# Nanobody mutations at the surface of a curlin-associated protein

Target, a curlin-associated protein from Ancylobacter: MSLRSSLCAVALILATASTAYAENNRGSVSQSGSRNSGSIGQVGRGNSADMAQLGRGHSALSLQVGADNVVNIAQRNKKNTAGVVQSGWGNWAKVQQFGLKNNVSVSQTGRANRTRIVQMGEANVAVIDQSGWVNLAQVFQLGTGSQVVNNQTGHHNVLVAVQR

Starting nanobody, numbered sequentially along the chain: QVQLVESGGGVVQAGGSLRLSCAASGSISNLHVMAWYRQAPGNVRRLVAAINLRDGSANYEDSVRGRFTISRDNAENTVSLQMNSLKPEDTAIYYCNVYFIDRRLKRLYQSWGQGTQVTVSS

Modelled complex:
């Protein structure tokens, strides 16, 4: 840390991941740049969380409750916000935010729900709520100001959204 | 905004019991998960137990499994942590936490209570 730096990096060290009491839970946060904030909470077993924040002003929050849930969050550029809550077992979420001021909120309750979100442009919003089992959501937002709000309840429901 | 109020902390001898309570108020229509964290002196805040407010399922850190029980009151947006067979290493500030989606901002947030001290003496 440079004594003369006016750009204070606010790195949030992984607070709760990899505790011995949460058997085989794995959490990793990689932060490069400035004013990035990441938080991982895990309770249960076999949960995996990975966060990579590159750039400035990103915010990421994940909570995994249960077993074998997987979340991967990658943020680049500036001011992207992601929140993912997984409760149950075998839920999978991948969030890639490569643009500016994009926002993702994902809630997965139940078994084997899967969500993948890619946001490339600016100010896109995705809200995915999956409740049940084996629901799939894939969202690609490539433009500016696009919005997806999707609620899947039940099983084997599929959403594929591409917005320009 | 969501406000959380904890109660029930105190001093107890090893082997004893305490029941913590946490009430959520404010903009509470989309609460997803409520949890208890604890922070021992000189340590980071660690997740202890969580309950899914949609289906009531609960999960525990291994060090408290079998001794602590998290439960909810369905009508009140209140969760409790029943702590039995308390040990000196359970001494900590216990914080209530909630994860929710703010519908206007379309963002997932968390909110914290102010904490309640639990002290277990030998």
């Amino acid at each position: 840390m440079s004594l003369r730096s006016s750009l204070c990096a606010v790195a949030l060290i992984l607070a709760t991941a990899s505790t011995a009491y949460a058997e085989n839970n794995r959490g990793s946060v990689s932060q490069s740049g400035s004013r990035n904030s990441g938080s991982i909470g895990q309770v249960g077993r076999g949960n995996s969380a990975d966060m990579a924040q590159l750039g400035r002003g990103h915010s990421a929050l994940s909570l995994q409750v249960g077993a074998d849930n997987v979340v991967n969050i990658a943020q680049r550029n500036k001011k992207n916000t992601a929140g993912v809550v997984q409760s149950g077992w075998g839920n999978w979420a991948k969030v890639q935010q490569f643009g500016l001021k994009n926002n993702v909120s994902v809630s997965q309750t139940g078994r084997a729900n899967r969500t993948r979100i890619v946001q490339m442009g600016e100010a896109n919003v995705a809200v995915i709520d999956q409740s049940g089992w084996v629901n799939l959501a894939q969202v690609f937002q490539l433009g500016t100001g696009s919005q997806v709000v999707n609620n899947q309840t039940g099983h084997h429901n599929v959403l594929v959204a591409v917005q320009r | 905004q969501v406000q959380l109020v904890e109660s029930g902390g105190g001093v107890v001898q090893a082997g004893g019991s305490l029941r913590l309570s946490c009430a959520a108020s404010g903009s509470i229509s989309n609460l997803h998960v409520m949890a208890w964290y604890r922070q021992a002196p000189g340590n980071v805040r660690r997740l202890v137990a969580a309950i899914n407010l949609r289906d009531g399922s609960a999960n525990y850190e291994d060090s408290v499994r079998g001794r602590f029980t998290i439960s909810r009151d369905n009508a009140e947006n209140t969760v409790s942590l029943q702590m039995n067979s308390l040990k000196p290493e359970d001494t900590a500030i216990y914080y209530c936490n909630v994860y929710f989606i703010d519908r206007r901002l379309k963002r997932l947030y968390q909110s914290w209570g102010q904490g309640t001290q639990v002290t277990v003496s030998s």

All structures and binding outcomes here are computed predictions, not measurements.

## CDR3 and its surroundings

Q: What does F100Y, in the binder's CDR3, do to the starting design?

A: Predicted binding is improved. Tyrosine adds a hydroxyl, but neither ring holds a steady contact with the target, so the cause is unclear. Elsewhere, binder H32 and R54 gain packing against target S107 and T109, respectively, while binder L47 leaves target G41. This mutant becomes the reference, the best design so far, on which further mutations are made.

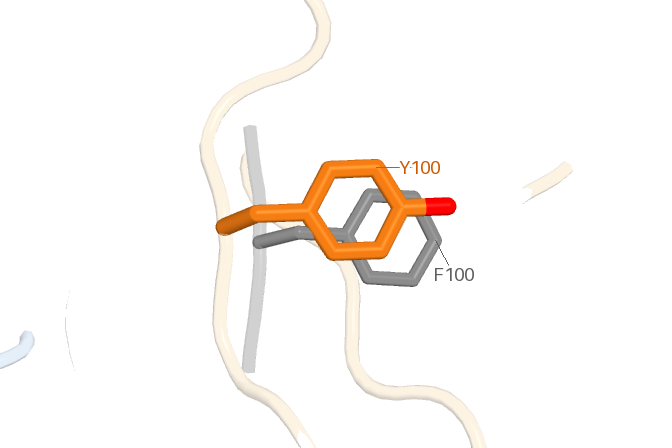
Binder F100Y, with the old side chain gray and the new one orange; target residues, blue in close-ups, are too distant to appear here. Only one of the repeated predictions is pictured each time, with dashes for its possible hydrogen bonds; the text counts only contacts that most of the models share.

Q: How does I101L, also in CDR3, compare with the reference?

A: Predicted affinity decreases. Isoleucine lies against target S105 and V127, whereas leucine keeps only V127, and binder Q110 loses target L61. Both side chains are hydrophobic and equal in size, so the branching of isoleucine probably fits better. I101 stays.

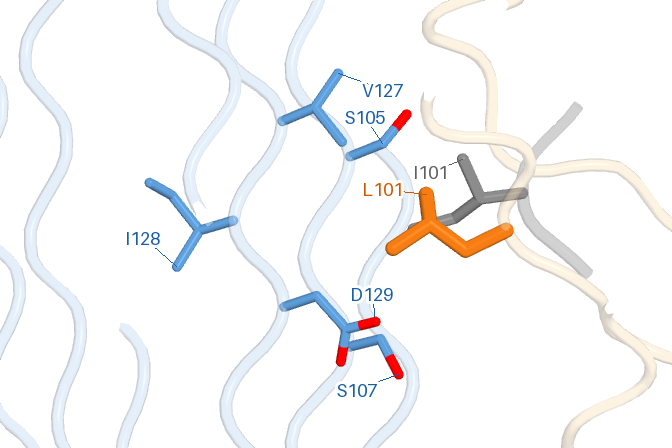
Binder I101L beside target S105, S107, V127 and D129.

Q: What follows from A50V/R107H/L108D, spanning CDR2 and CDR3?

A: The predicted loss is large, and the mutant is dropped. It cannot be placed reliably on the target, so its contacts are unknown. In the reference, binder A50 meets target V65, binder R107 meets target N103, and binder L108 covers target L61, G83 and V85. Burying a charged aspartate on that nonpolar patch is plausibly costly, though no mutation is tested alone.

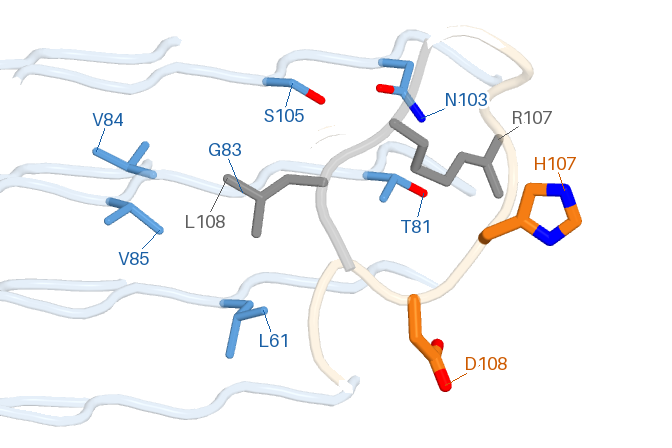
Binder L108D and R107H, laid onto the reference pose, with target L61, T81, G83, V85, N103 and S105.

Q: How does the CDR3 mutant Y99F/R103K/R107S fare?

A: Predicted binding is greatly reduced. Binder F99 keeps the tyrosine's contacts with target L61, L63 and V85. However, binder K103 lacks the arginine's salt bridge to target D129, and binder S107 trades packing against target N103 for a hydrogen bond. The missing salt bridge may contribute, but the effects cannot be separated. The reference stands.

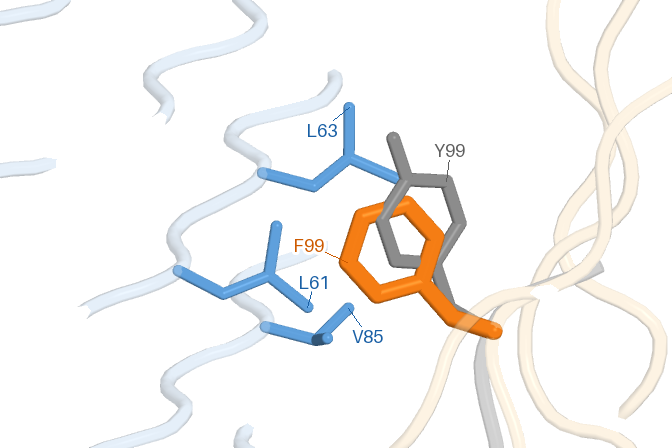
Binder Y99F with target L61, L63 and V85.

Q: What happens with N30T/N52S/K106L, one mutation in each CDR?

A: Predicted affinity increases, and all three are carried forward. Binder L106 retains the lysine's contacts with target V125, Q147 and V149, adding V127 and a backbone hydrogen bond to N103. Leucine plausibly suits this valine-rich patch better than a charged side chain, though the credit may be shared. Binder S52 gives up the hydrogen bond to target S87, which binder S57 now supplies. Binder position 30 has no steady contact before or after.

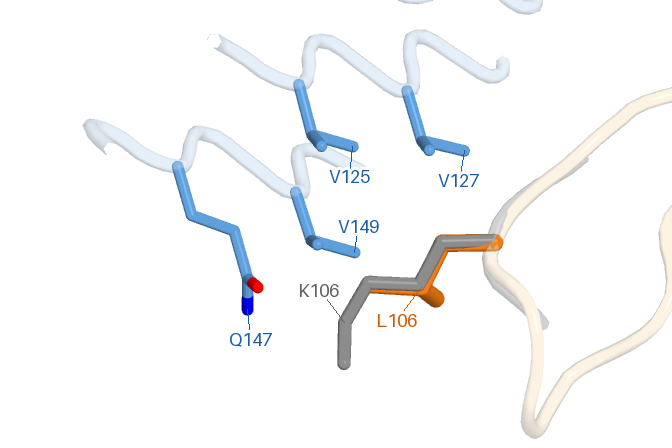
Binder K106L with target V125, V127, Q147 and V149.

## CDR2 and CDR3 across the target's strands

Q: What is the effect of N59Y/I101L/L105G?

A: Predicted affinity decreases sharply, and the binder docks differently. Binder position 59 moves from target V43 to G44, G66 and W89. Binder L101 ends up against target L61, away from S105 and V127, and binder G105 only grazes that leucine. I101L is already unfavorable alone, and the bulky tyrosine may encourage the rearrangement. None is kept.

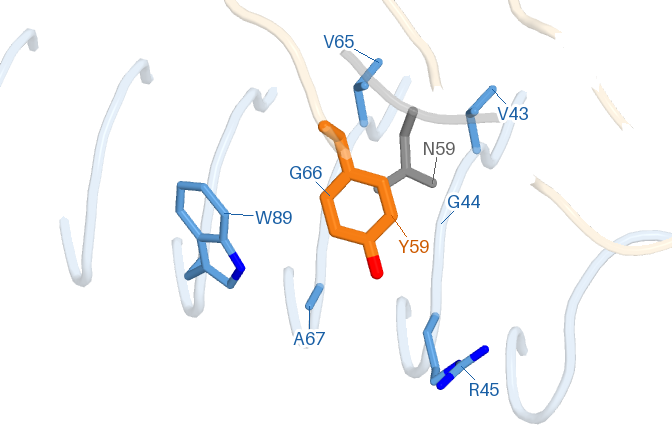
Binder N59Y among target V43, G44, V65, G66 and W89.

Q: Where does D55N/I101W/R107G stand against the reference?

A: It brings a large predicted loss and is discarded. Binder N55 still meets target T109, and binder W101 still meets target S105 and V127. Glycine at binder 107 forfeits the arginine's packing against target T81 and N103, while binder L106 loses target V127 and Q147. A more flexible backbone, a bulky tryptophan, or both may unsettle CDR3.

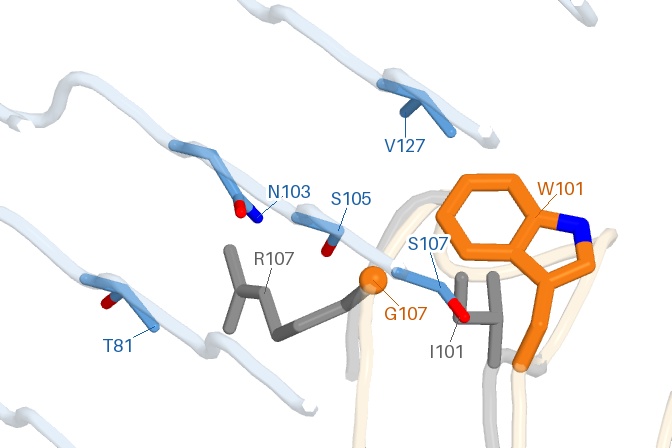
Binder I101W and R107G with target T81, N103, S105, S107 and V127.

Q: What does N59F/I101N/L105Y do?

A: Predicted binding is strongly reduced, so the reference remains. The binder again sits differently, with its F59 against target G66 and W89 instead of V43. Polar binder N101 leaves target S105 and V127, and binder Y105 finds no steady partner. Both mutants with an aromatic residue at 59 change pose, but both also alter binder 101 and 105, leaving the cause open.

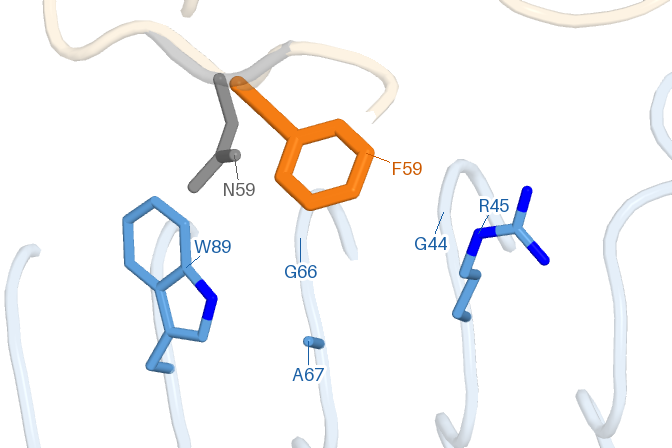
Binder N59F near target G44, G66 and W89, with the old binder laid onto the new pose.

Q: How does the design respond to D55L/N59G/Q110L?

A: Predicted binding is essentially unchanged. Binder L55 keeps target T109 and adds G110, while binder G59 and L110 retain only faint contact with target V43 and L61, respectively. The hydrogen bond from binder S57 to target S87 also disappears. Either the changes offset each other or these contacts matter little. The mutations are not adopted.

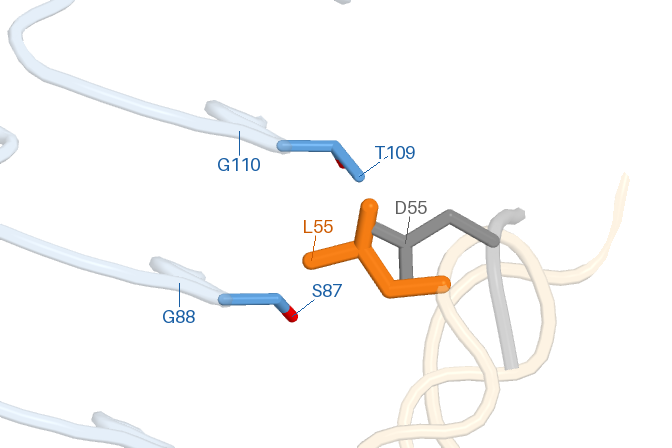
Binder D55L with target S87, G88, T109 and G110.

Q: What comes of S52G/N59P/L106A?

A: A large predicted loss results, along with a shifted pose. Binder A106 merely brushes target V125 and V127, and lacks the leucine's contacts with Q147 and V149 and its backbone hydrogen bond to N103. Alanine is probably too short for this patch. Glycine and proline may also disturb the CDR2 backbone, even though binder P59 adds contact with target G44 and V65. The reference is retained.

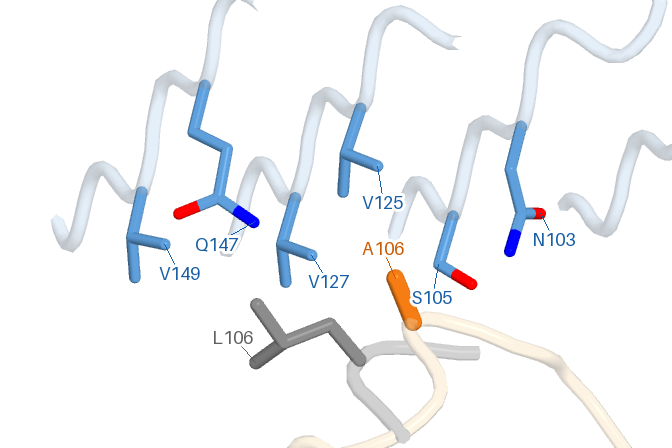
Binder L106A with target N103, S105, V125, V127, Q147 and V149.

## CDR1 and CDR3 around target S107

Q: What is the result of H32K/L105T/Y109V, in CDR1 and CDR3?

A: Predicted binding is improved, making this the new reference. Binder K32 stays against target S107, losing the histidine's hydrogen bond there but forming a salt bridge with target D129. Binder T105 and L106 gain backbone hydrogen bonds to target N103 and S105, respectively, and binder R54 bonds to target S131. Binder position 109 remains peripheral. Both charge pairing and a better-seated CDR3 backbone could contribute.

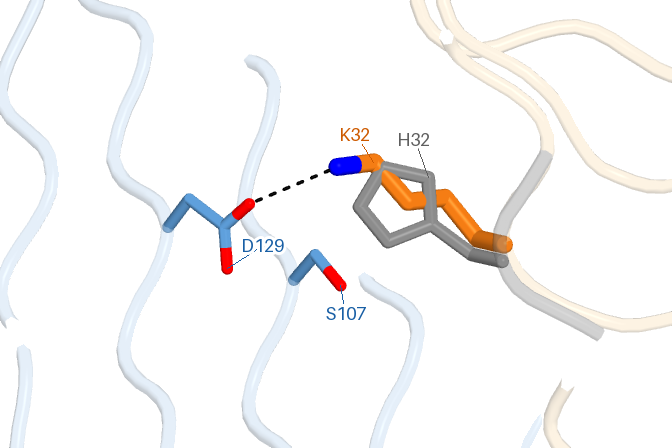
Binder H32K with target S107 and D129.

Q: How does A58P/Y99R/L108Y, in CDR2 and CDR3, compare?

A: Predicted affinity decreases, and the mutant is set aside. Binder Y99 spans target L61, L63 and V85, whereas arginine reaches only L63 and probably suits this hydrophobic surface less well. Binder Y108 preserves the leucine's contacts and adds a hydrogen bond to target S107, which does not rescue the combination. Binder P58 loses a marginal contact with target V65.

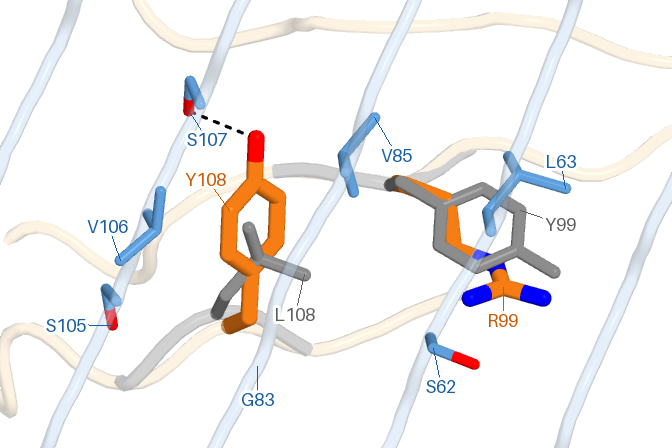
Binder L108Y and Y99R with target L63, G83, V85, S105 and S107.

## CDR2 near target T109 and V43

Q: What does D55N do on its own?

A: It leaves predicted binding about the same. Aspartate and asparagine both rest against target T109, so the negative charge appears dispensable. This also suggests that the loss with D55N/I101W/R107G comes from its CDR3 mutations. The reference keeps D55.

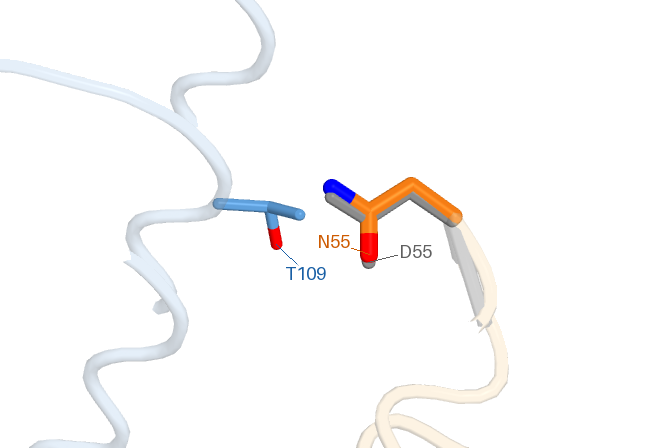
Binder D55N beside target T109.

Q: And the single mutation N59S?

A: Predicted binding is effectively unchanged. Serine maintains contact with target V43 and adds a hydrogen bond to the backbone of target G66. A new hydrogen bond need not pay off, perhaps because both partners must give up bonds to water. Binder N59 stays.

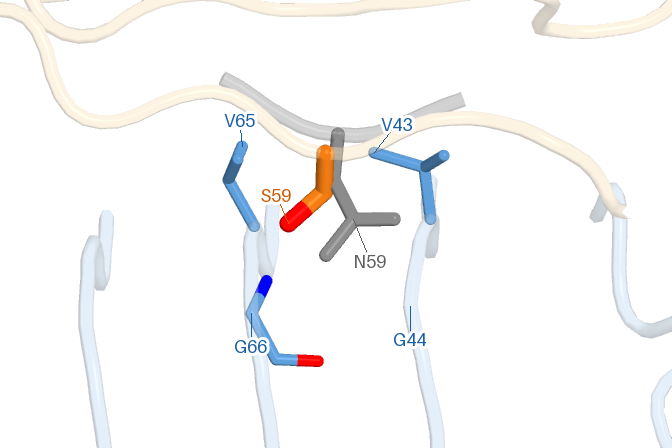
Binder N59S with target V43, G44, V65 and G66.

Q: How does K32P/R54P/N59K, in CDR1 and CDR2, fare?

A: Predicted affinity decreases steeply, and the reference holds. The prolines remove the salt bridges from binder K32 and R54 to target D129, along with the arginine's hydrogen bonds to target S131 and T153. Binder K59 keeps target V43 and adds V65, while framework L47 of the binder loses target G41 and Q42. Losing the polar network is a likely cause, although proline may also distort the loops.

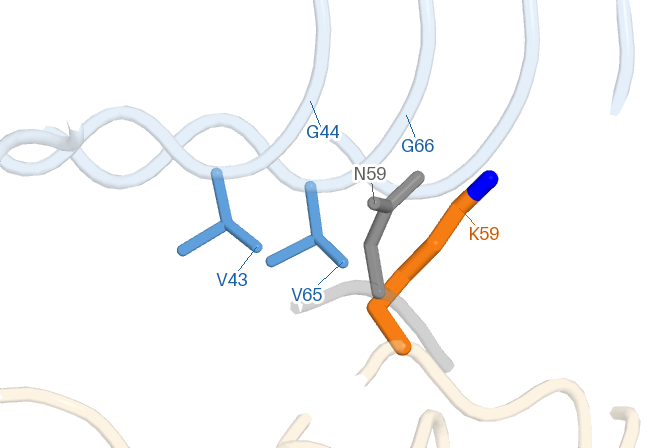
Binder N59K with target V43, G44, V65 and G66.

## The whole interface

The best design carries N30T/H32K/N52S/F100Y/L105T/K106L/Y109V. Its predicted binding is greatly improved over the start, and its interface is modelled with confidence.

Its sequence: QVQLVESGGGVVQAGGSLRLSCAASGSISTLKVMAWYRQAPGNVRRLVAAISLRDGSANYEDSVRGRFTISRDNAENTVSLQMNSLKPEDTAIYYCNVYYIDRRTLRLVQSWGQGTQVTVSS

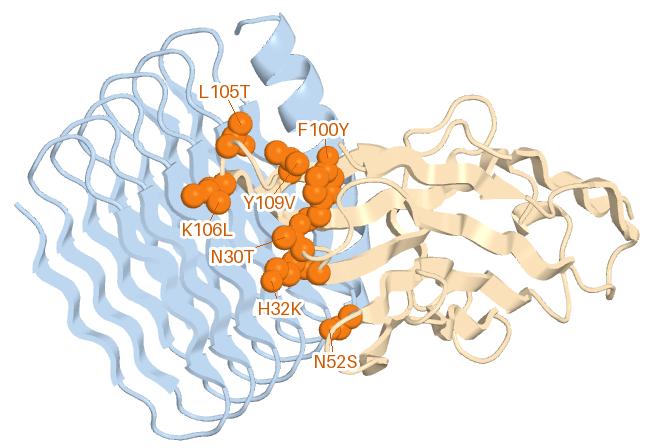
The final complex, with the target pale blue, the binder pale orange and side chains that differ from the start as orange spheres.

The predictions favor a binder that lays hydrophobic CDR3 side chains across the target's strands: an aromatic ring at 99 over target L61, L63 and V85, isoleucine at 101 beside target S105, leucine at 106 against target V125 and V127, and leucine at 108 over target G83 and V85. Backbone hydrogen bonds tie this loop to target N103 and S105, while binder V33, L47 and A50 extend the nonpolar contact to target L63, V43 and V65.

They also favor long, positive side chains at binder 32 and 54, facing target D129, and tyrosine over phenylalanine at binder 100, for reasons the contacts leave unclear. Binder 55 tolerates neutral residues, and binder 59 tolerates small ones.

In the binder, the predictions argue against replacing I101, even with leucine. Less certainly, since these mutations appear only in combinations, they disfavor charge at 99 or 108, shrinking L106, replacing R103 or R107, aromatic residues at 59, and prolines in CDR1 or CDR2.